The binder, an antibody Fv, covered a largely hydrophobic surface of a DUF4019 domain-containing protein from Gammaproteobacteria, formed by helices, strands and nearby loops. All structures and binding effects were evaluated computationally, and none was measured. Residues were numbered sequentially along each chain. Those marked heavy or light belong to the binder, and all others to the target.

Target sequence: MKKLILILSLCISSVAWANPMSGSSAAQEWLNIIDAGQYGESWQKAGSFFKSQLSQNKWESILKGIRIPLGKVTSRAELSAKKYSTLPGVPDGKYLVIQFKTEFQNKKSSTETLTLSKNSGQWLPVGYFIN

Starting design: VH: QVQLQQSDAELVKPGASVKISCKASGYFLIINLMHWAKQKPEQGLEWIGYIIIYSGYTKYNEKFKGKATLTADKSSSTAYMQLNSLTSEDSAVYFCKRENDRHWGQGTTLTVSS VL: DIQMTQSPASLSVSVGETVTITCRASENIKNELAWYQQKQGKSPQLLVYAASNLADGVPSRFSGSGSGTQYSLKINSLQSEDFGSYYCQHDYNLRLTFGGGTRLEIK

In the starting model, the first two heavy-chain binding loops, CDR-H1 and CDR-H2, made mostly nonpolar contacts. Heavy Glu99, light Glu32 and light Asp91 formed salt bridges with Lys58. Each candidate added one mutation to the working design, the best so far, and was compared with it.

When heavy Ile30 to Trp was applied in CDR-H1, predicted binding persisted essentially unchanged. The isoleucine had lain against Phe50 and Gln53. The tryptophan kept Phe50 and exchanged Gln53 for the strand residues Val126 and Gly127, while light Asp91 pressed closer to Lys58. The larger ring apparently traded contacts without net benefit, and it was not kept.

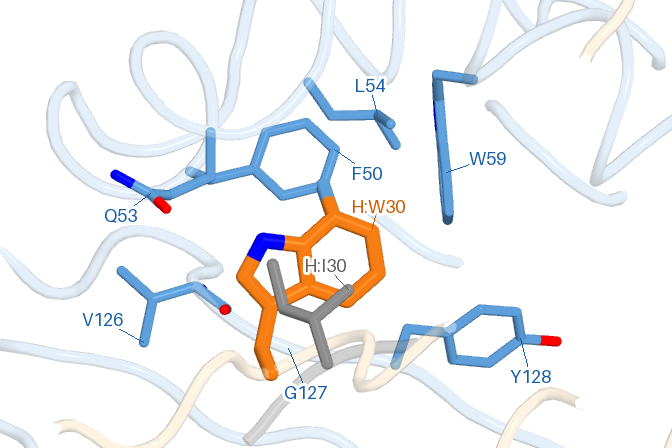
Heavy Ile30 to Trp near Phe50, Gln53, Val126 and Gly127, with the old side chain in gray, the new one in orange and target residues in blue. In every panel, a dashed line is a polar contact in that particular model; a bond that most other predictions lack is treated as absent in the text.

Light Leu94 to Glu was tried in CDR-L3, and modelled binding dropped sharply. The leucine had rested on Lys58 and Ile62, and the variant could not be placed reliably on the target. Although glutamate can pair with lysine, Lys58 already had acidic partners, and the loss of a fitted nonpolar contact probably mattered more. The leucine stayed.

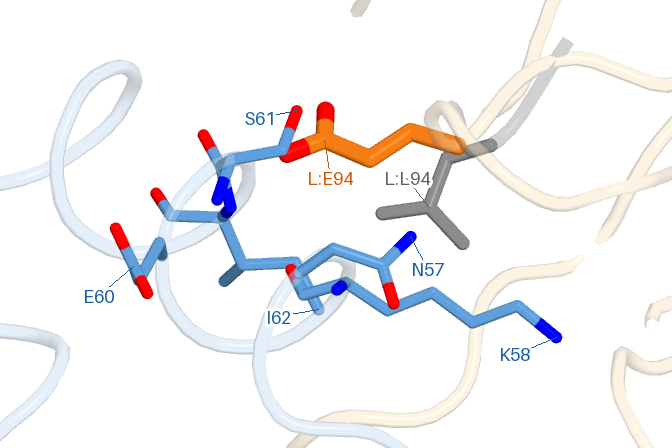
Light Leu94 to Glu, laid onto the earlier design's pose, near Asn57, Lys58 and Ile62.

The predicted effect of heavy Ile52 to Trp, in CDR-H2, was strongly negative. The isoleucine had met the helical Ile66, whereas the tryptophan variant had no dependable binding mode. An indole may have been too bulky for this aliphatic contact, and the mutation was discarded.

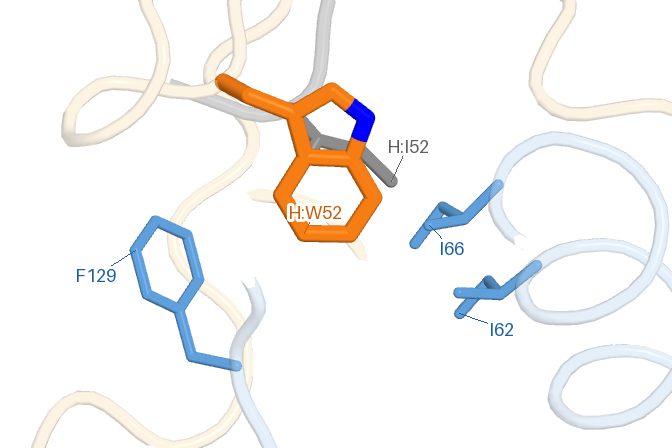
Heavy Ile52 to Trp beside Ile62, Ile66 and Phe129.

The heavy Leu29 to Tyr variant, set against the working design, was a stronger predicted binder. This CDR-H1 leucine had contacted Phe49, Val90 and Thr115. Tyrosine preserved those contacts, reached Leu87 and Pro88, and hydrogen bonded to the Pro88 backbone. Its own backbone bonded to that of Tyr128, and heavy Ile30 gained contact with Trp59. The ring seemed to fill the hydrophobic site more fully while offering a hydroxyl to the adjoining loop. This candidate became the working design.

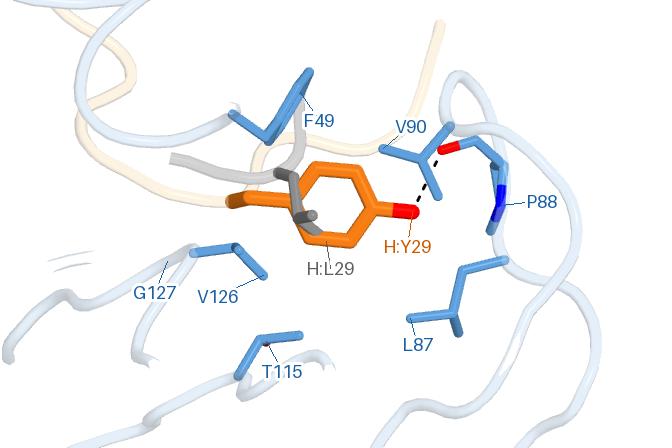
Heavy Leu29 to Tyr among Phe49, Leu87, Pro88, Val90 and Thr115.

When heavy Tyr29 to His was applied, predicted binding weakened greatly. Histidine made no consistent contact, forfeiting the tyrosine's packing and hydrogen bonds. Heavy Ile30 left Trp59 and met Gly127, heavy Phe28 met Val90 and heavy Ile31 met Leu54, but these shifts did not compensate. Since leucine had been serviceable here, the smaller, more polar ring probably offered too little hydrophobic surface. Tyrosine was retained.

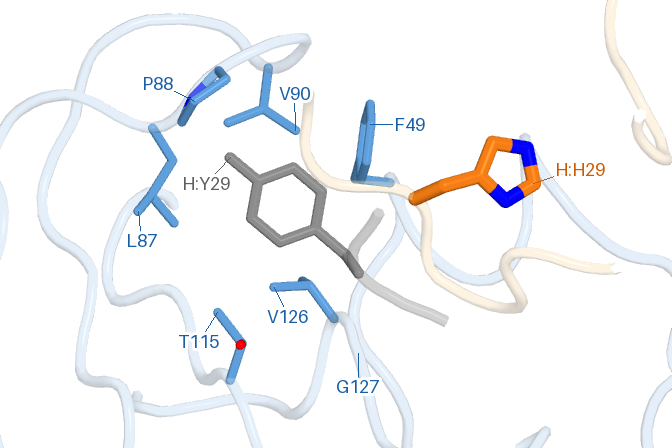
Heavy Tyr29 to His, shown with Phe49, Leu87, Pro88, Val90 and Thr115.

Light Leu94 to Phe was tried next, and computed binding fell steeply. The leucine's contacts with Lys58 and Ile62 gave way to an uncertain placement of the binder. Together with the glutamate result, this suggested that the site needed leucine's size and shape as well as its hydrophobicity. The mutation was set aside.

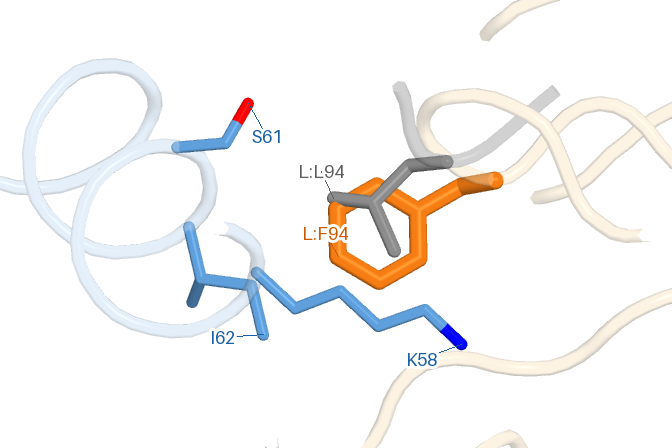
Light Leu94 to Phe next to Lys58, Ser61 and Ile62.

The effect of heavy Ile31 to Lys, in CDR-H1, on predicted binding was about neutral. In the working design the isoleucine had contacted Ile62, while the lysine only grazed Gln53. The binder shifted, with heavy Tyr29 losing Leu87 and Pro88, hydrogen bond included, and gaining Phe129, and heavy Phe28 meeting Gly89. The isoleucine may have contributed little, although the contacts did not explain why the wider rearrangement was tolerated. Lysine was not adopted.

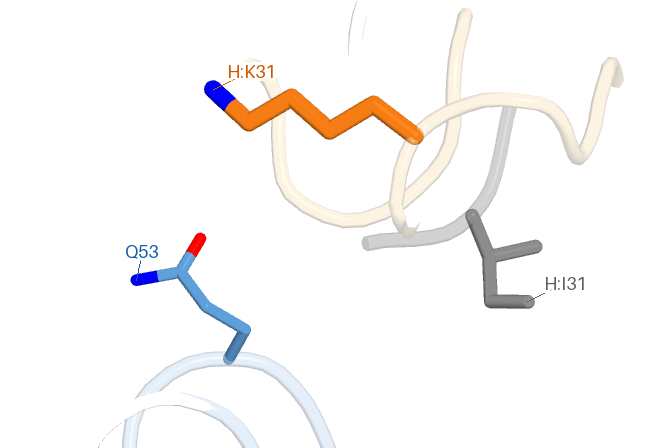
Heavy Ile31 to Lys near Gln53, with the old binder laid onto the new pose.

The heavy Ile31 to Phe variant was predicted to bind more strongly than the working design. Where isoleucine had reached only Ile62, phenylalanine also contacted Trp59, Leu63 and Ile66 on the helix, and Tyr128 and Phe129 on the strand. The ring appeared to occupy a hydrophobic pocket that isoleucine and lysine had both left largely unused, which would account for their similar outcomes. It was carried forward alongside heavy Tyr29.

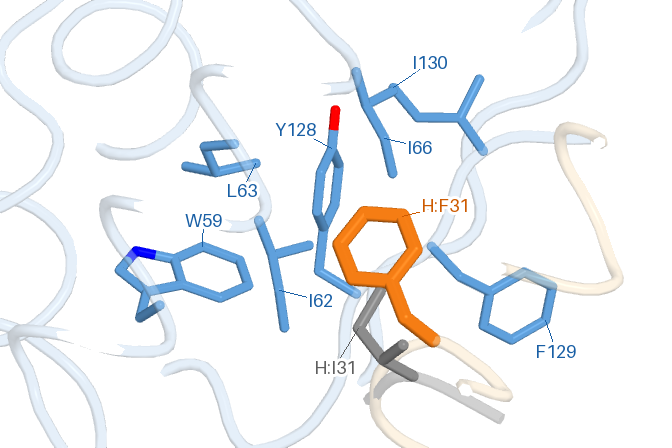
Heavy Ile31 to Phe among Trp59, Ile62, Leu63, Ile66, Tyr128 and Phe129.

When heavy Asn100 to His was applied in CDR-H3, modelled binding weakened severely. The asparagine had sat against Gln53 and hydrogen bonded to its backbone, and with histidine the model settled on no trustworthy complex. A bond to the main chain demands precise geometry, which the bulkier ring may have been unable to reproduce. Asparagine was kept.

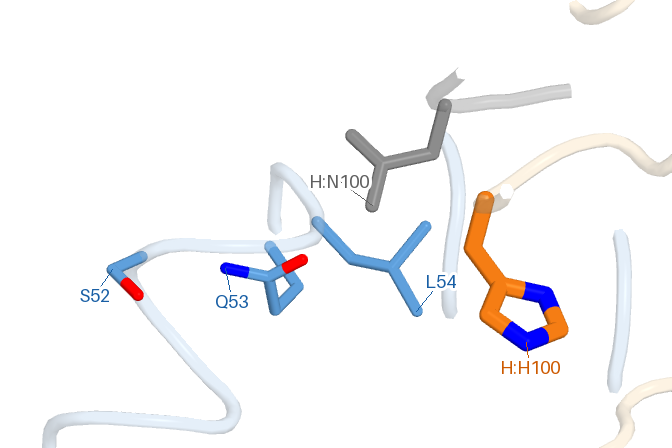
Heavy Asn100 to His beside Ser52, Gln53 and Leu54.

Light Asp91 to Gln was tried in CDR-L3, and predicted binding dropped by a wide margin. The aspartate had formed a salt bridge with Lys58, and the variant's position on the target was unresolved. Glutamine is neutral and longer, so lost charge, poorer fit or both could have been responsible. The neighboring acidic residues apparently could not compensate, and the aspartate remained.

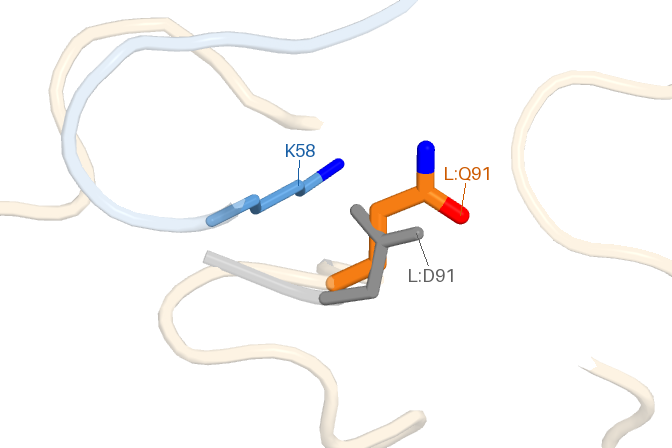
Light Asp91 to Gln, laid onto the earlier design's pose, with Lys58.

The computed effect of heavy Tyr54 to Gly, in CDR-H2, was positive. The tyrosine had lain on Phe129 and Asn131, whereas glycine merely brushed Ile130 and Asn131. Elsewhere, heavy Phe28 gained contact with Phe129 and heavy Tyr57 with Ile66. Removing the ring may have relieved crowding, or glycine's flexibility may have let the loops settle closer to the target. The mutation joined heavy Tyr29 and heavy Phe31 in the working design.

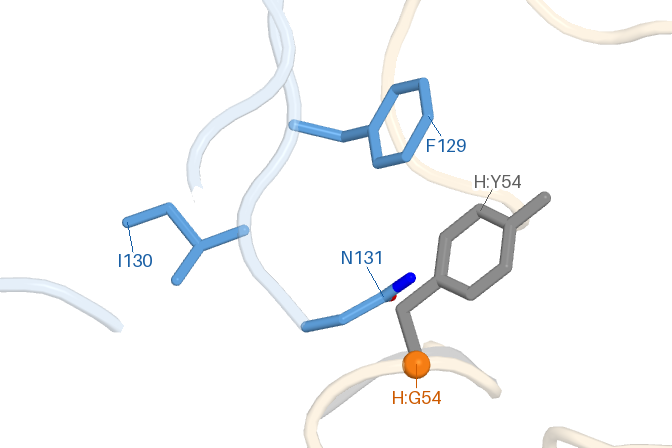
Heavy Tyr54 to Gly near Phe129, Ile130 and Asn131.

The heavy Tyr27 to His variant, set against the working design, was a roughly equivalent predicted binder. Both rings rested on Pro88 at this CDR-H1 position. A flat face against the proline seemed sufficient, with no evident need for the tyrosine hydroxyl. The working design was left as it was.

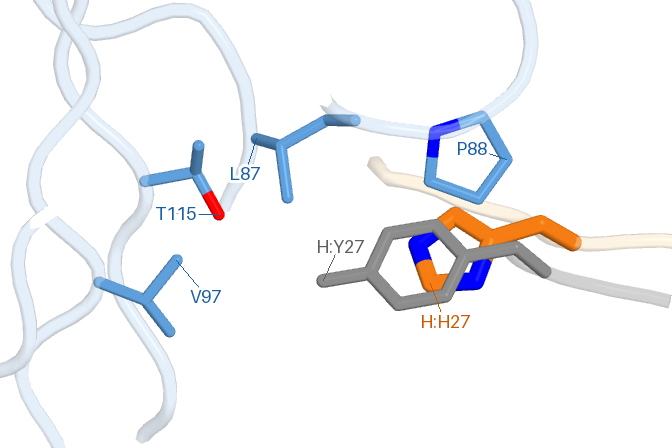
Heavy Tyr27 to His, shown with Leu87, Pro88, Val97 and Thr115.

When heavy Ser55 to Ala was applied in CDR-H2, modelled binding stayed about the same. The serine had been in marginal contact with Ile66 and Ile130, and the alanine sat more firmly against Ile66. Its methyl group presumably added too little buried surface to matter, and the mutation was not taken up.

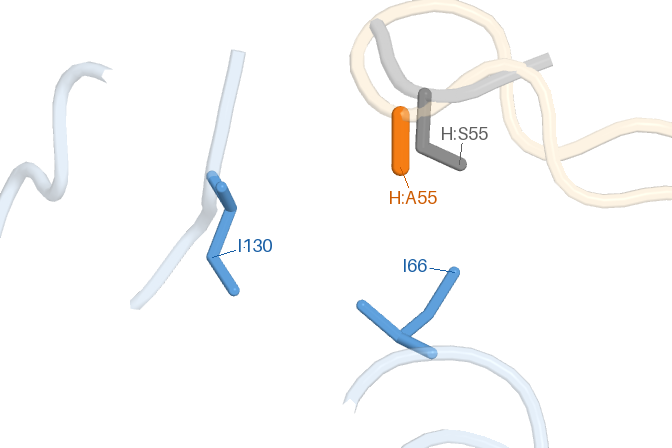
Heavy Ser55 to Ala near Ile66 and Ile130.

Heavy Tyr29 to Val was tried, and predicted binding dropped markedly. The tyrosine had contacted Phe49, Leu87, Val90 and Thr115 and hydrogen bonded to the backbones of Pro88 and Tyr128. Valine lost those bonds and only skimmed Pro88, Val90, Thr115 and the strand from Val126 to Phe129. Taken with the leucine and histidine results, this suggested that the site required reach as well as hydrophobic surface. Tyrosine stayed in place.

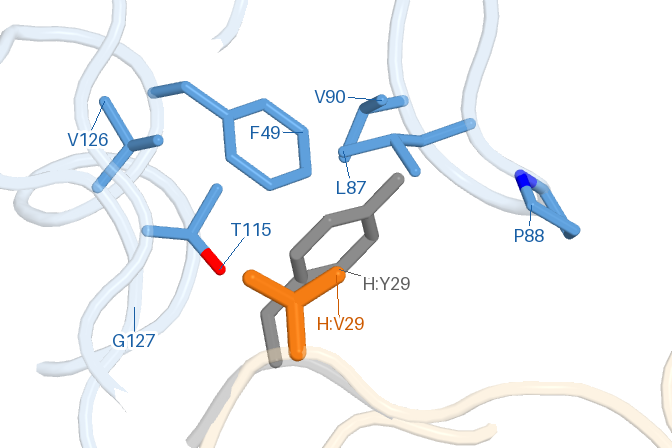
Heavy Tyr29 to Val, shown with Phe49, Leu87, Pro88, Val90 and Thr115.

The best design overall combined heavy Leu29 to Tyr, heavy Ile31 to Phe and heavy Tyr54 to Gly. It was predicted to bind far better than the starting design, and its interface was modelled with confidence.

Final design: VH: QVQLQQSDAELVKPGASVKISCKASGYFYIFNLMHWAKQKPEQGLEWIGYIIIGSGYTKYNEKFKGKATLTADKSSSTAYMQLNSLTSEDSAVYFCKRENDRHWGQGTTLTVSS VL: DIQMTQSPASLSVSVGETVTITCRASENIKNELAWYQQKQGKSPQLLVYAASNLADGVPSRFSGSGSGTQYSLKINSLQSEDFGSYYCQHDYNLRLTFGGGTRLEIK

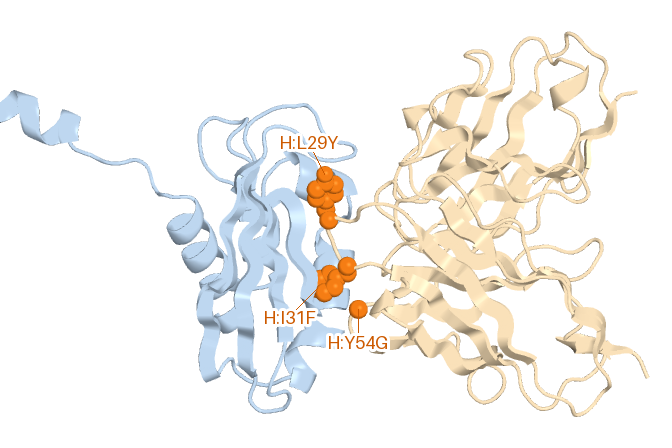
The whole final complex, with the target in pale blue, the binder in pale orange and the side chains that differ from the start as orange spheres.

For this target, the predictions favored large aromatic side chains at two CDR-H1 positions: heavy Tyr29 between Phe49 and the Leu87 to Val90 loop, where it also bonded to the target backbone, and heavy Phe31 in the pocket lined by Trp59, Ile62, Leu63, Ile66, Tyr128 and Phe129. They favored keeping medium-sized aliphatic residues against the helix, namely heavy Ile52 at Ile66 and light Leu94 at Lys58 and Ile62. Among polar contacts, they favored heavy Asn100 at the Gln53 backbone and light Asp91 at Lys58, where the untested heavy Glu99 and light Glu32 also formed salt bridges. Glycine was preferred to tyrosine at heavy 54, while heavy 27, 30 and 55 tolerated the substitutions tried without gain. The changes to avoid, on these predictions, were a short side chain or a small polar ring at heavy 29, bulky rings at heavy 52 or light 94, an acid at light 94, and replacements that disturbed the bonds made by heavy Asn100 or light Asp91.